# Designing a minibinder for a phage tail assembly protein

The target, a Burkholderiales phage tail assembly protein or one domain of it: MEPITHTLKHPVELKNKDGDVIETITELQLKRFKGADIRAIGNAKSKGEGEMMAVMISRSAGIPPSTFDQLDGEDVTEVGVLVAGFIGGALQIGVT

The starting binder, 94 residues long: SEELEEAFFSMIERLERAARRRGRSARRALQKLLFGYVYLVLFGDPEEARRAIEEVRRELRRAGFLSDPEVERKLEELEELLRREVREARARAS

Predicted structure:
Amino acid sequence: MEPITHTLKHPVELKNKDGDVIETITELQLKRFKGADIRAIGNAKSKGEGEMMAVMISRSAGIPPSTFDQLDGEDVTEVGVLVAGFIGGALQIGVT
Amino acid sequence: SEELEEAFFSMIERLERAARRRGRSARRALQKLLFGYVYLVLFGDPEEARRAIEEVRRELRRAGFLSDPEVERKLEELEELLRREVREARARAS
């Protein structure tokens, strides 16, 4: 299954120790979950919904937790809805 | 069930539309709504999903979204379907 490309409303600037921008992330490639990702999401449940969101998005987008921590809350919610759809069975958002 | 999963996404879509019209964030309610879905489909726990939807109602009331009758109607629809699912799950456990 091809990844879904999601354009961030609030790009993330990755910086070095001196504060220089070394990369700007403007979009995420969101992949469906493998069994290991589902297990990781399940293991995060006891730590709370914030940790579950972090795991879901980090695993789908292939980004480290430190990058997830820099995402704007608006982008976190939008991506969260998209990746939650990968967990469901037969339905996709916007399909009749 | 497909009907219940459709109800979750229909509610998400309705709430996103209402938030855009009002220029007001529904982020807390949307996050809780998506976790209600996750509890249902990933963890198979309709009781936890129902509790999450109770929180969605509280968040929507606090943020003033329940004055939109379409938001209220879709939420009631989702709540009813979840109550049904909880009853079915309890019956299977007995």

The site is mostly helical. One side presents the target's Ile38, Ile41, Met52, Met53 and Met56, bordered by the charged Lys45 and Glu49; the other runs from Gly73 past Thr77 and Val81 into a loop. The binder meets it mainly through helix 2.

Every structure and every effect on binding here is a computed estimate, presumably reasonable but never measured. Each round starts from the best design so far, called the parent, and is compared with it.

1. Would you expect Tyr39Ser, in the binder's helix 2, to destabilise the complex? Prediction: Yes, it likely does. The tyrosine lies against the target's Lys45, Glu49 and Met52 and hydrogen-bonds to Glu49. Serine finds a hydrogen bond to Lys45 but gives up that packing, and contacts shift elsewhere along the helix. A hydroxyl alone apparently cannot stand in for the ring, and Tyr39 stays.

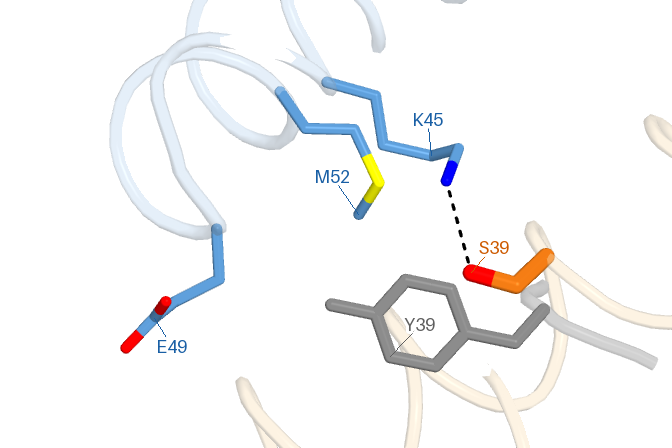
Tyr39Ser beside target Lys45, Glu49 and Met52, with the old side chain gray, the new one orange and target residues blue. Dashes in these pictures mark polar contacts in a single prediction; only those that persist from model to model count as bonds in the text.

2. What is your verdict on Glu5Arg, in helix 1: a help, a hindrance or neither? Prediction: Neither, really. Glutamate hydrogen-bonds to the backbone of target Gly89, whereas arginine bonds to target Gln92, and binder Tyr37 gains a bond to the backbone of target Gly88. This looks like an even trade of polar contacts, and the parent is kept.

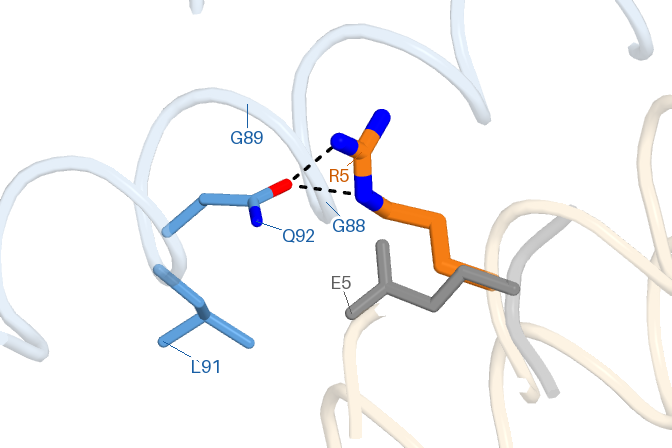
Glu5Arg with target Gly88, Gly89, Leu91 and Gln92.

3. Can you tell whether Gln31Leu, in helix 2, tends to improve or spoil binding? Prediction: It tends to spoil it. Glutamine rests against the target's Met53 and Thr77 and hydrogen-bonds to the threonine. Leucine, which has no polar group, keeps only the packing with Thr77, while binder Leu42 loses target Ile87. The missing hydrogen bond is a plausible cause, and Gln31 stays.

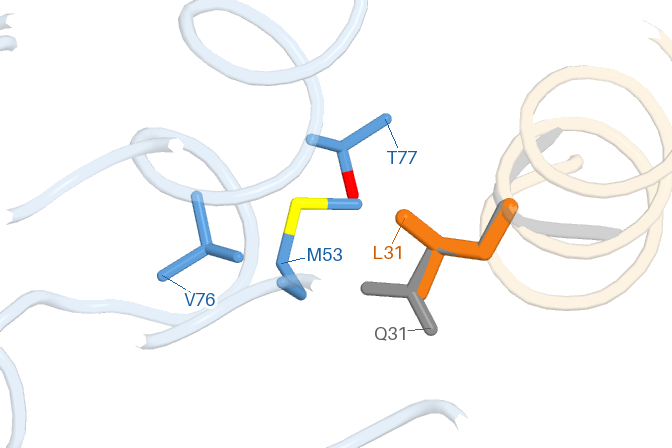
Gln31Leu with target Met53, Val76 and Thr77.

4. Consider Leu42Tyr, in helix 2. Does it raise, lower or preserve binding? Prediction: It lowers it sharply. Leucine sits among the target's Ile38, Ile41 and Ile87. Tyrosine keeps these neighbours and adds hydrogen bonds to the target backbone at Ile38 and Gly42, though binder Leu34 loses target Met53. Despite the added bonds, a bulky ring with a polar tip may fit this greasy patch poorly. Leu42 stays.

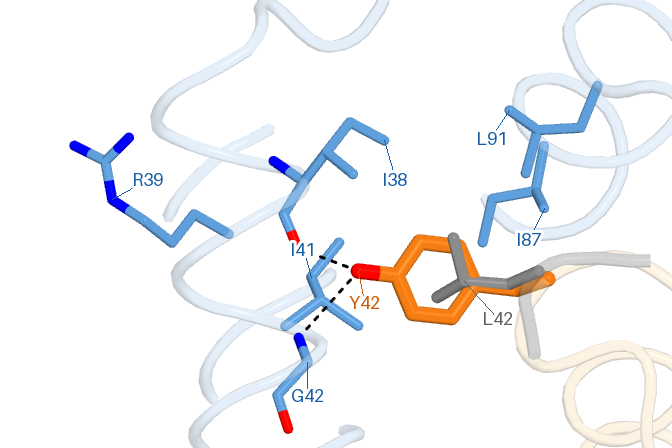
Leu42Tyr with target Ile38, Ile41, Gly42 and Ile87.

5. Would you expect Tyr37Leu with Phe43Leu, both in helix 2, to destabilise the complex? Prediction: Yes, it is likely destabilised. Position 37 keeps target Ala84 and trades Gly88 for Ile87. Leu43 only grazes the target's Gly42, Lys45 and Met52, which phenylalanine covers. Helix 1 gains contacts, but binder Val38, Tyr39 and Leu42 all lose some. Reduced aromatic surface may be the cost, though neither replacement can be blamed alone. Both are dropped.

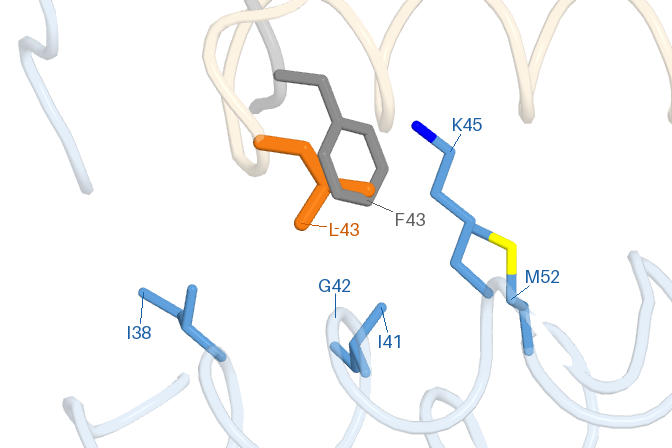
Phe43Leu with target Gly42, Lys45 and Met52.

6. How would you judge Ile12Ser in helix 1 with Arg27Ser in helix 2: a help, a hindrance or neither? Prediction: Neither. Ser12 hardly reaches target Val81, which isoleucine rests against, and Ser27 keeps target Thr77 but loses Gly73. New contacts from binder Glu5 and Phe9 to the target's Ala90 and Leu91 may compensate, or the lost packing may matter little. The parent stands.

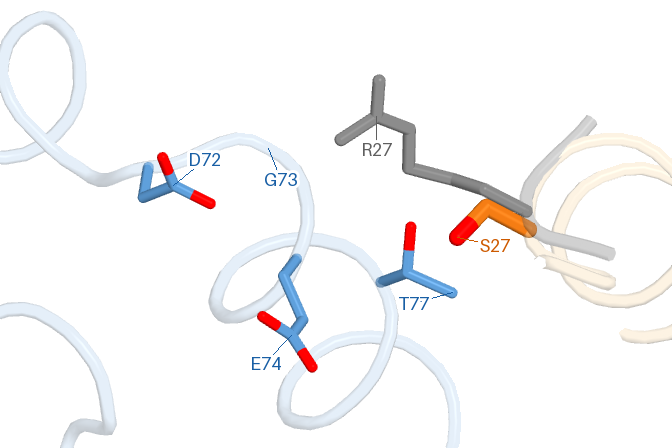
Arg27Ser with target Asp72, Gly73, Glu74 and Thr77.

7. Would you say Glu16Phe in helix 1, together with Leu34Val in helix 2, tends to improve or spoil binding? Prediction: The pair tends to improve it. Glu16 has no lasting target contact, whereas Phe16 lies against the target's Glu78 and Val81. The shorter Val34 gives up target Met53 but keeps Gly80 and Val81, and binder Phe9 now reaches target Ala84. Broader nonpolar coverage of this target helix could explain the gain, but the credit cannot be divided. Both replacements enter the new parent.

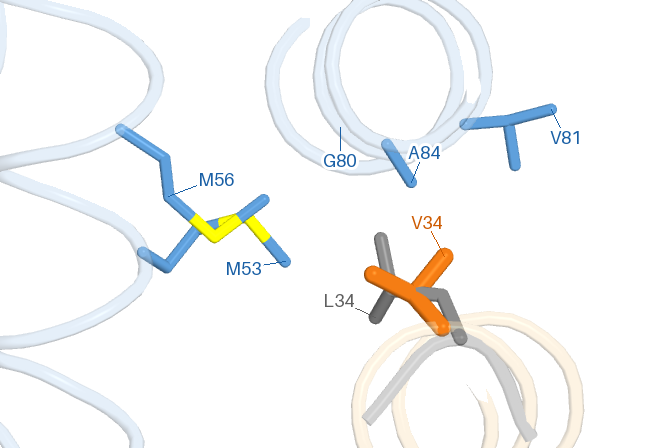
Leu34Val with target Met53, Gly80, Val81 and Ala84.

8. Consider Phe16Tyr in helix 1 with Gln31Met in helix 2. Do they raise, lower or preserve binding? Prediction: They lower it. Tyr16 keeps target Val81 but loses Glu78. Met31 touches the target's Met53 and Thr77 without glutamine's hydrogen bond, and binder Leu42 loses target Ile87. The resemblance to round 3 suggests that the bond to Thr77 matters, although the added hydroxyl at position 16 may also contribute. Neither is kept.

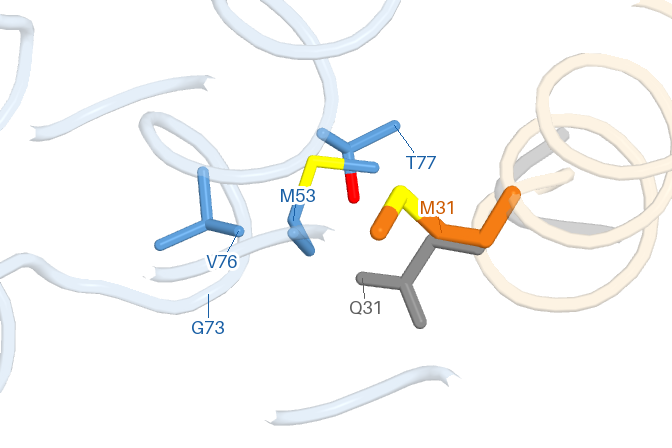
Gln31Met with target Met53, Gly73, Val76 and Thr77.

9. Would you expect Phe35Leu in helix 2, with Asp45His in the following loop, to destabilise the complex? Prediction: Yes, likely by a large margin. Leu35 retains the ring's target partners, Glu49, Met52 and Met53, and residue 45 only brushes target Lys45 either way. However, binder Val38 loses target Met56, binder Tyr39 stops packing against target Glu49, and binder Glu55 comes close to that same negative charge. Looser packing and repulsion may both contribute, with neither replacement isolated. The parent stands.

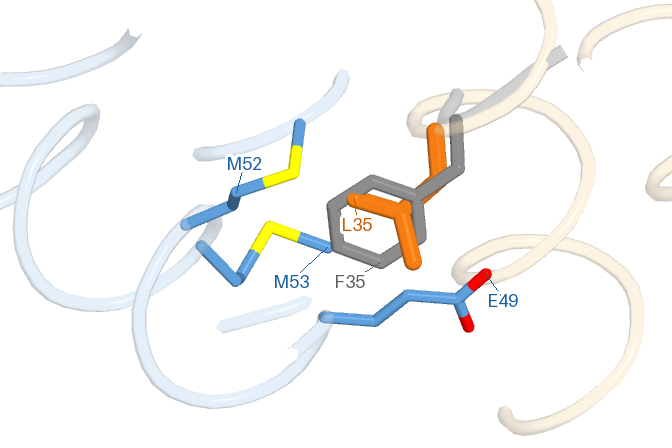
Phe35Leu with target Glu49, Met52 and Met53.

10. What is your verdict on Glu5Arg in helix 1 of the present parent: a help, a hindrance or neither? Prediction: Neither, really. The hydrogen bond to the target backbone at Gly89 gives way to bonds at Gly85 and Ile87, with packing against Gly85, while binder Val34 loses target Gly80. This glycine-rich stretch seems to offer interchangeable backbone partners. Glu5 stays.

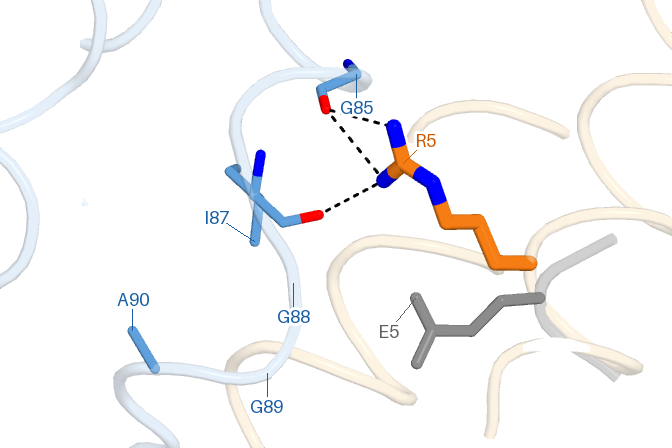
Glu5Arg with target Gly85, Ile87, Gly88 and Gly89.

11. Can you say whether Arg17Lys, in helix 1, tends to improve or spoil binding? Prediction: It seems to do neither. Neither side chain makes a persistent contact with the target, and both are long and positively charged, so the interface presumably sees little difference. The parent keeps Arg17.

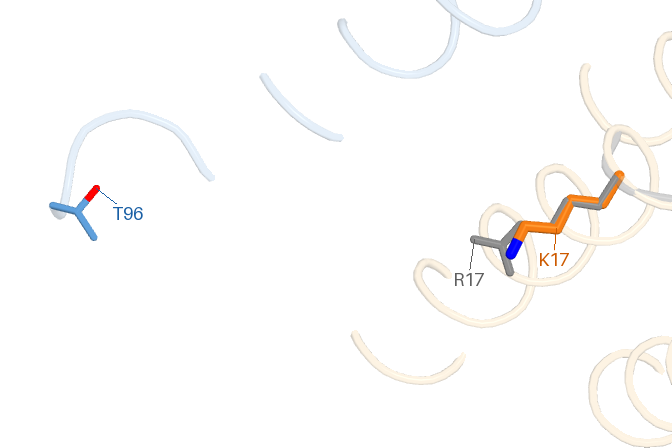
Arg17Lys with target Thr96.

12. Consider Val34Glu, in helix 2. Does it raise, lower or preserve binding? Prediction: It lowers it greatly. Like valine, glutamate lies against the target's Gly80 and Val81, and it adds a hydrogen bond to the Val81 backbone. Yet binder Phe9, Val38 and Leu42 lose target Ala84, Met56 and Ile38, respectively. Burying a charge is costly, and here it probably disturbs the surrounding nonpolar packing too. Val34 stays.

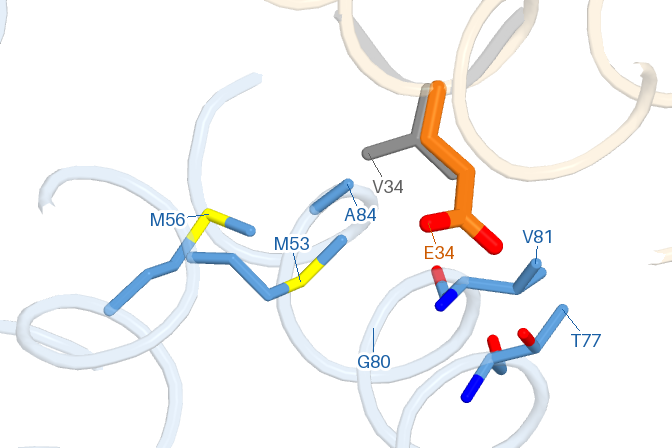
Val34Glu with target Met53, Met56, Gly80, Val81 and Ala84.

13. Would you expect Arg27Asp, in helix 2, to destabilise the complex? Prediction: No, the complex is likely stabilised. Arginine leans on the target's Gly73 and Thr77, whereas aspartate touches only Thr77. The contacts do not explain the gain, and the nearby acidic Asp72 and Glu74 of the target offer no obvious attraction. Asp27 is carried into the new parent.

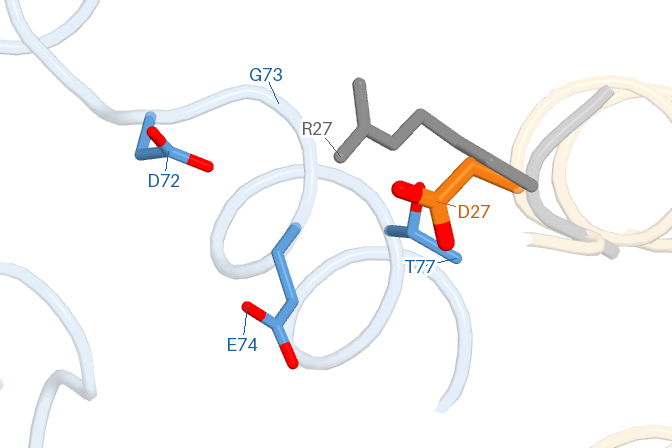
Arg27Asp with target Asp72, Gly73, Glu74 and Thr77.

14. How would you judge Leu42Ala, in helix 2: a help, a hindrance or neither? Prediction: A hindrance. Leucine spans the target's Ile38, Ile41 and Ile87, while alanine's methyl group scarcely reaches Ile87. Binder Phe43 picks up target Ile41, but binder Phe9 loses target Ala84. The hydrophobic patch is probably left underfilled, and Leu42 stays.

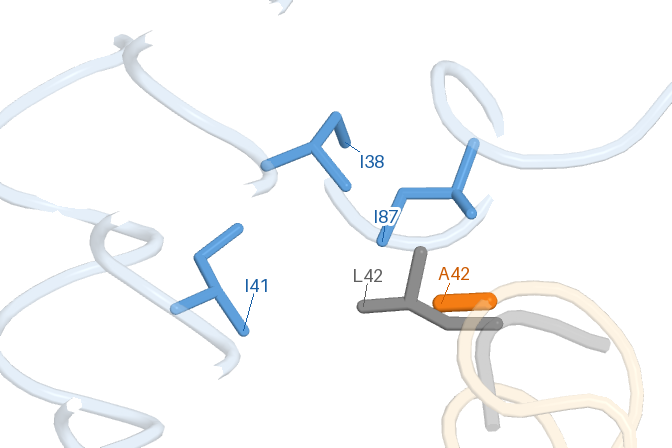
Leu42Ala with target Ile38, Ile41 and Ile87.

15. With Asp27 in place, does Glu5Arg in helix 1 tend to improve or spoil binding? Prediction: It seems to do neither. Glu5 now only skims target Gly88, whereas arginine hydrogen-bonds to the target backbone at Gly85 and Ile87. Contacts also shift around binder Phe9, Val34 and Tyr37. The new bonds may do little more than replace bonds to water. The parent is unchanged.

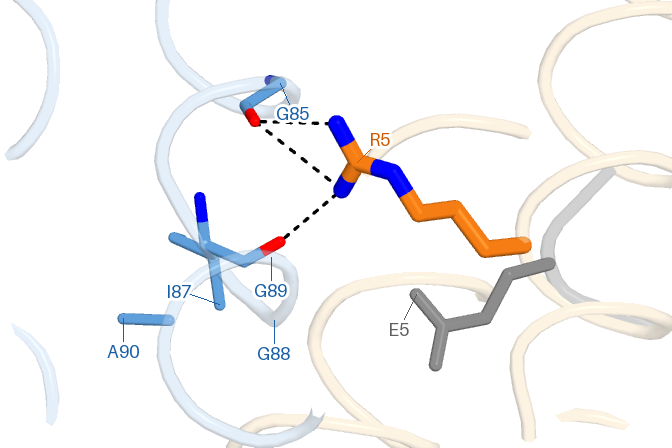
Glu5Arg beside target Gly85, Ile87 and Gly88.

16. Consider Lys32Arg with Phe35Val, both in helix 2. Do they raise, lower or preserve binding? Prediction: They lower it. Arg32 maintains the salt bridge to target Glu49, and Val35 still meets the target's Glu49, Met52 and Met53. But binder Tyr39 loses target Met52, and binder Glu48 loses its salt bridge to target Lys45. As in round 9, a smaller residue at 35 may support its neighbours less well, though the accompanying replacement could share the blame. Both are dropped.

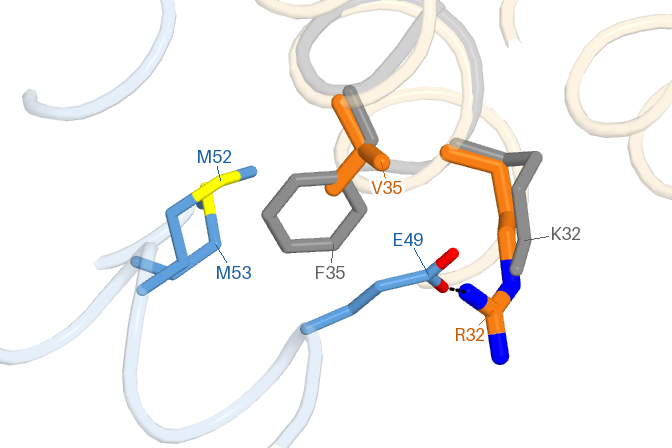
Phe35Val and Lys32Arg with target Glu49, Met52 and Met53.

17. Would you expect Leu42Tyr, in helix 2 of the present parent, to destabilise the complex? Prediction: Yes, it likely does. Tyrosine touches target Ile38 and hydrogen-bonds to its backbone, but gives up leucine's contacts with Ile41 and Ile87. Binder Val41 also loses target Ile87. The setback is smaller than in round 4, yet it again suggests a poor fit for the ring. Leu42 stays.

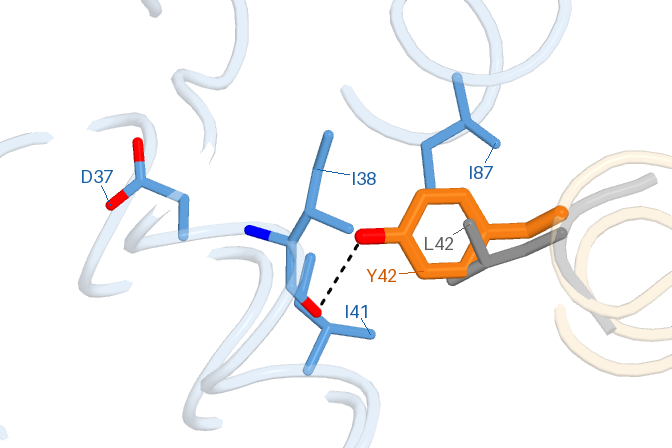
Leu42Tyr with target Asp37, Ile38, Ile41 and Ile87.

The best design overall carries Glu16Phe, Arg27Asp and Leu34Val. It is predicted to bind better than the starting design, and its interface is modelled with confidence.

Its sequence: SEELEEAFFSMIERLFRAARRRGRSADRALQKLVFGYVYLVLFGDPEEARRAIEEVRRELRRAGFLSDPEVERKLEELEELLRREVREARARAS

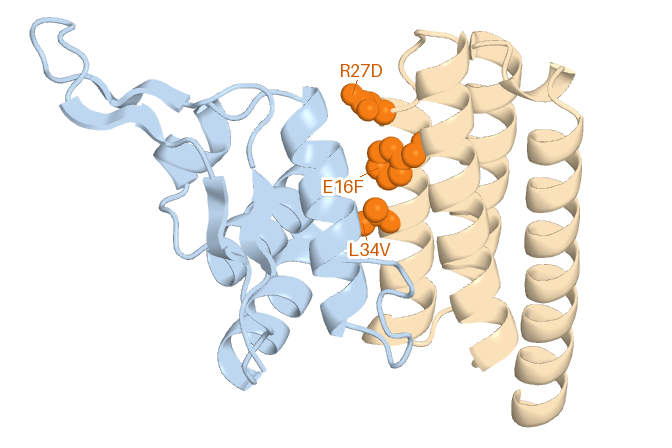
The whole final complex, with the target pale blue, the binder pale orange and the side chains that differ from the start as orange spheres.

For this target, the predictions favor a largely nonpolar face on binder helix 2, with side chains sized to fit. Position 42 does better with leucine against the target's isoleucines than with alanine or tyrosine. Position 34 suits a nonpolar residue over target Gly80 and Val81, and valine there, paired with phenylalanine at 16, improves predicted binding. The rings at binder positions 35, 37 and 43 seem worth keeping, although that evidence comes only from paired replacements.

Around this face, the predictions favor binder Gln31 bonded to target Thr77 and binder Tyr39 bonded to target Glu49. The best design also retains salt bridges from its Lys32 and Glu48 to the target's Glu49 and Lys45. Aspartate is preferred to arginine at binder position 27 for reasons that remain unclear, while the replacements tried at 5 and 17 make little difference. The changes to avoid are an acidic residue at 34, a much smaller or bulkier one at 42, a nonpolar one at 31 and loss of the ring at 39. An added hydrogen bond is not expected to rescue a side chain that disturbs the packing around it.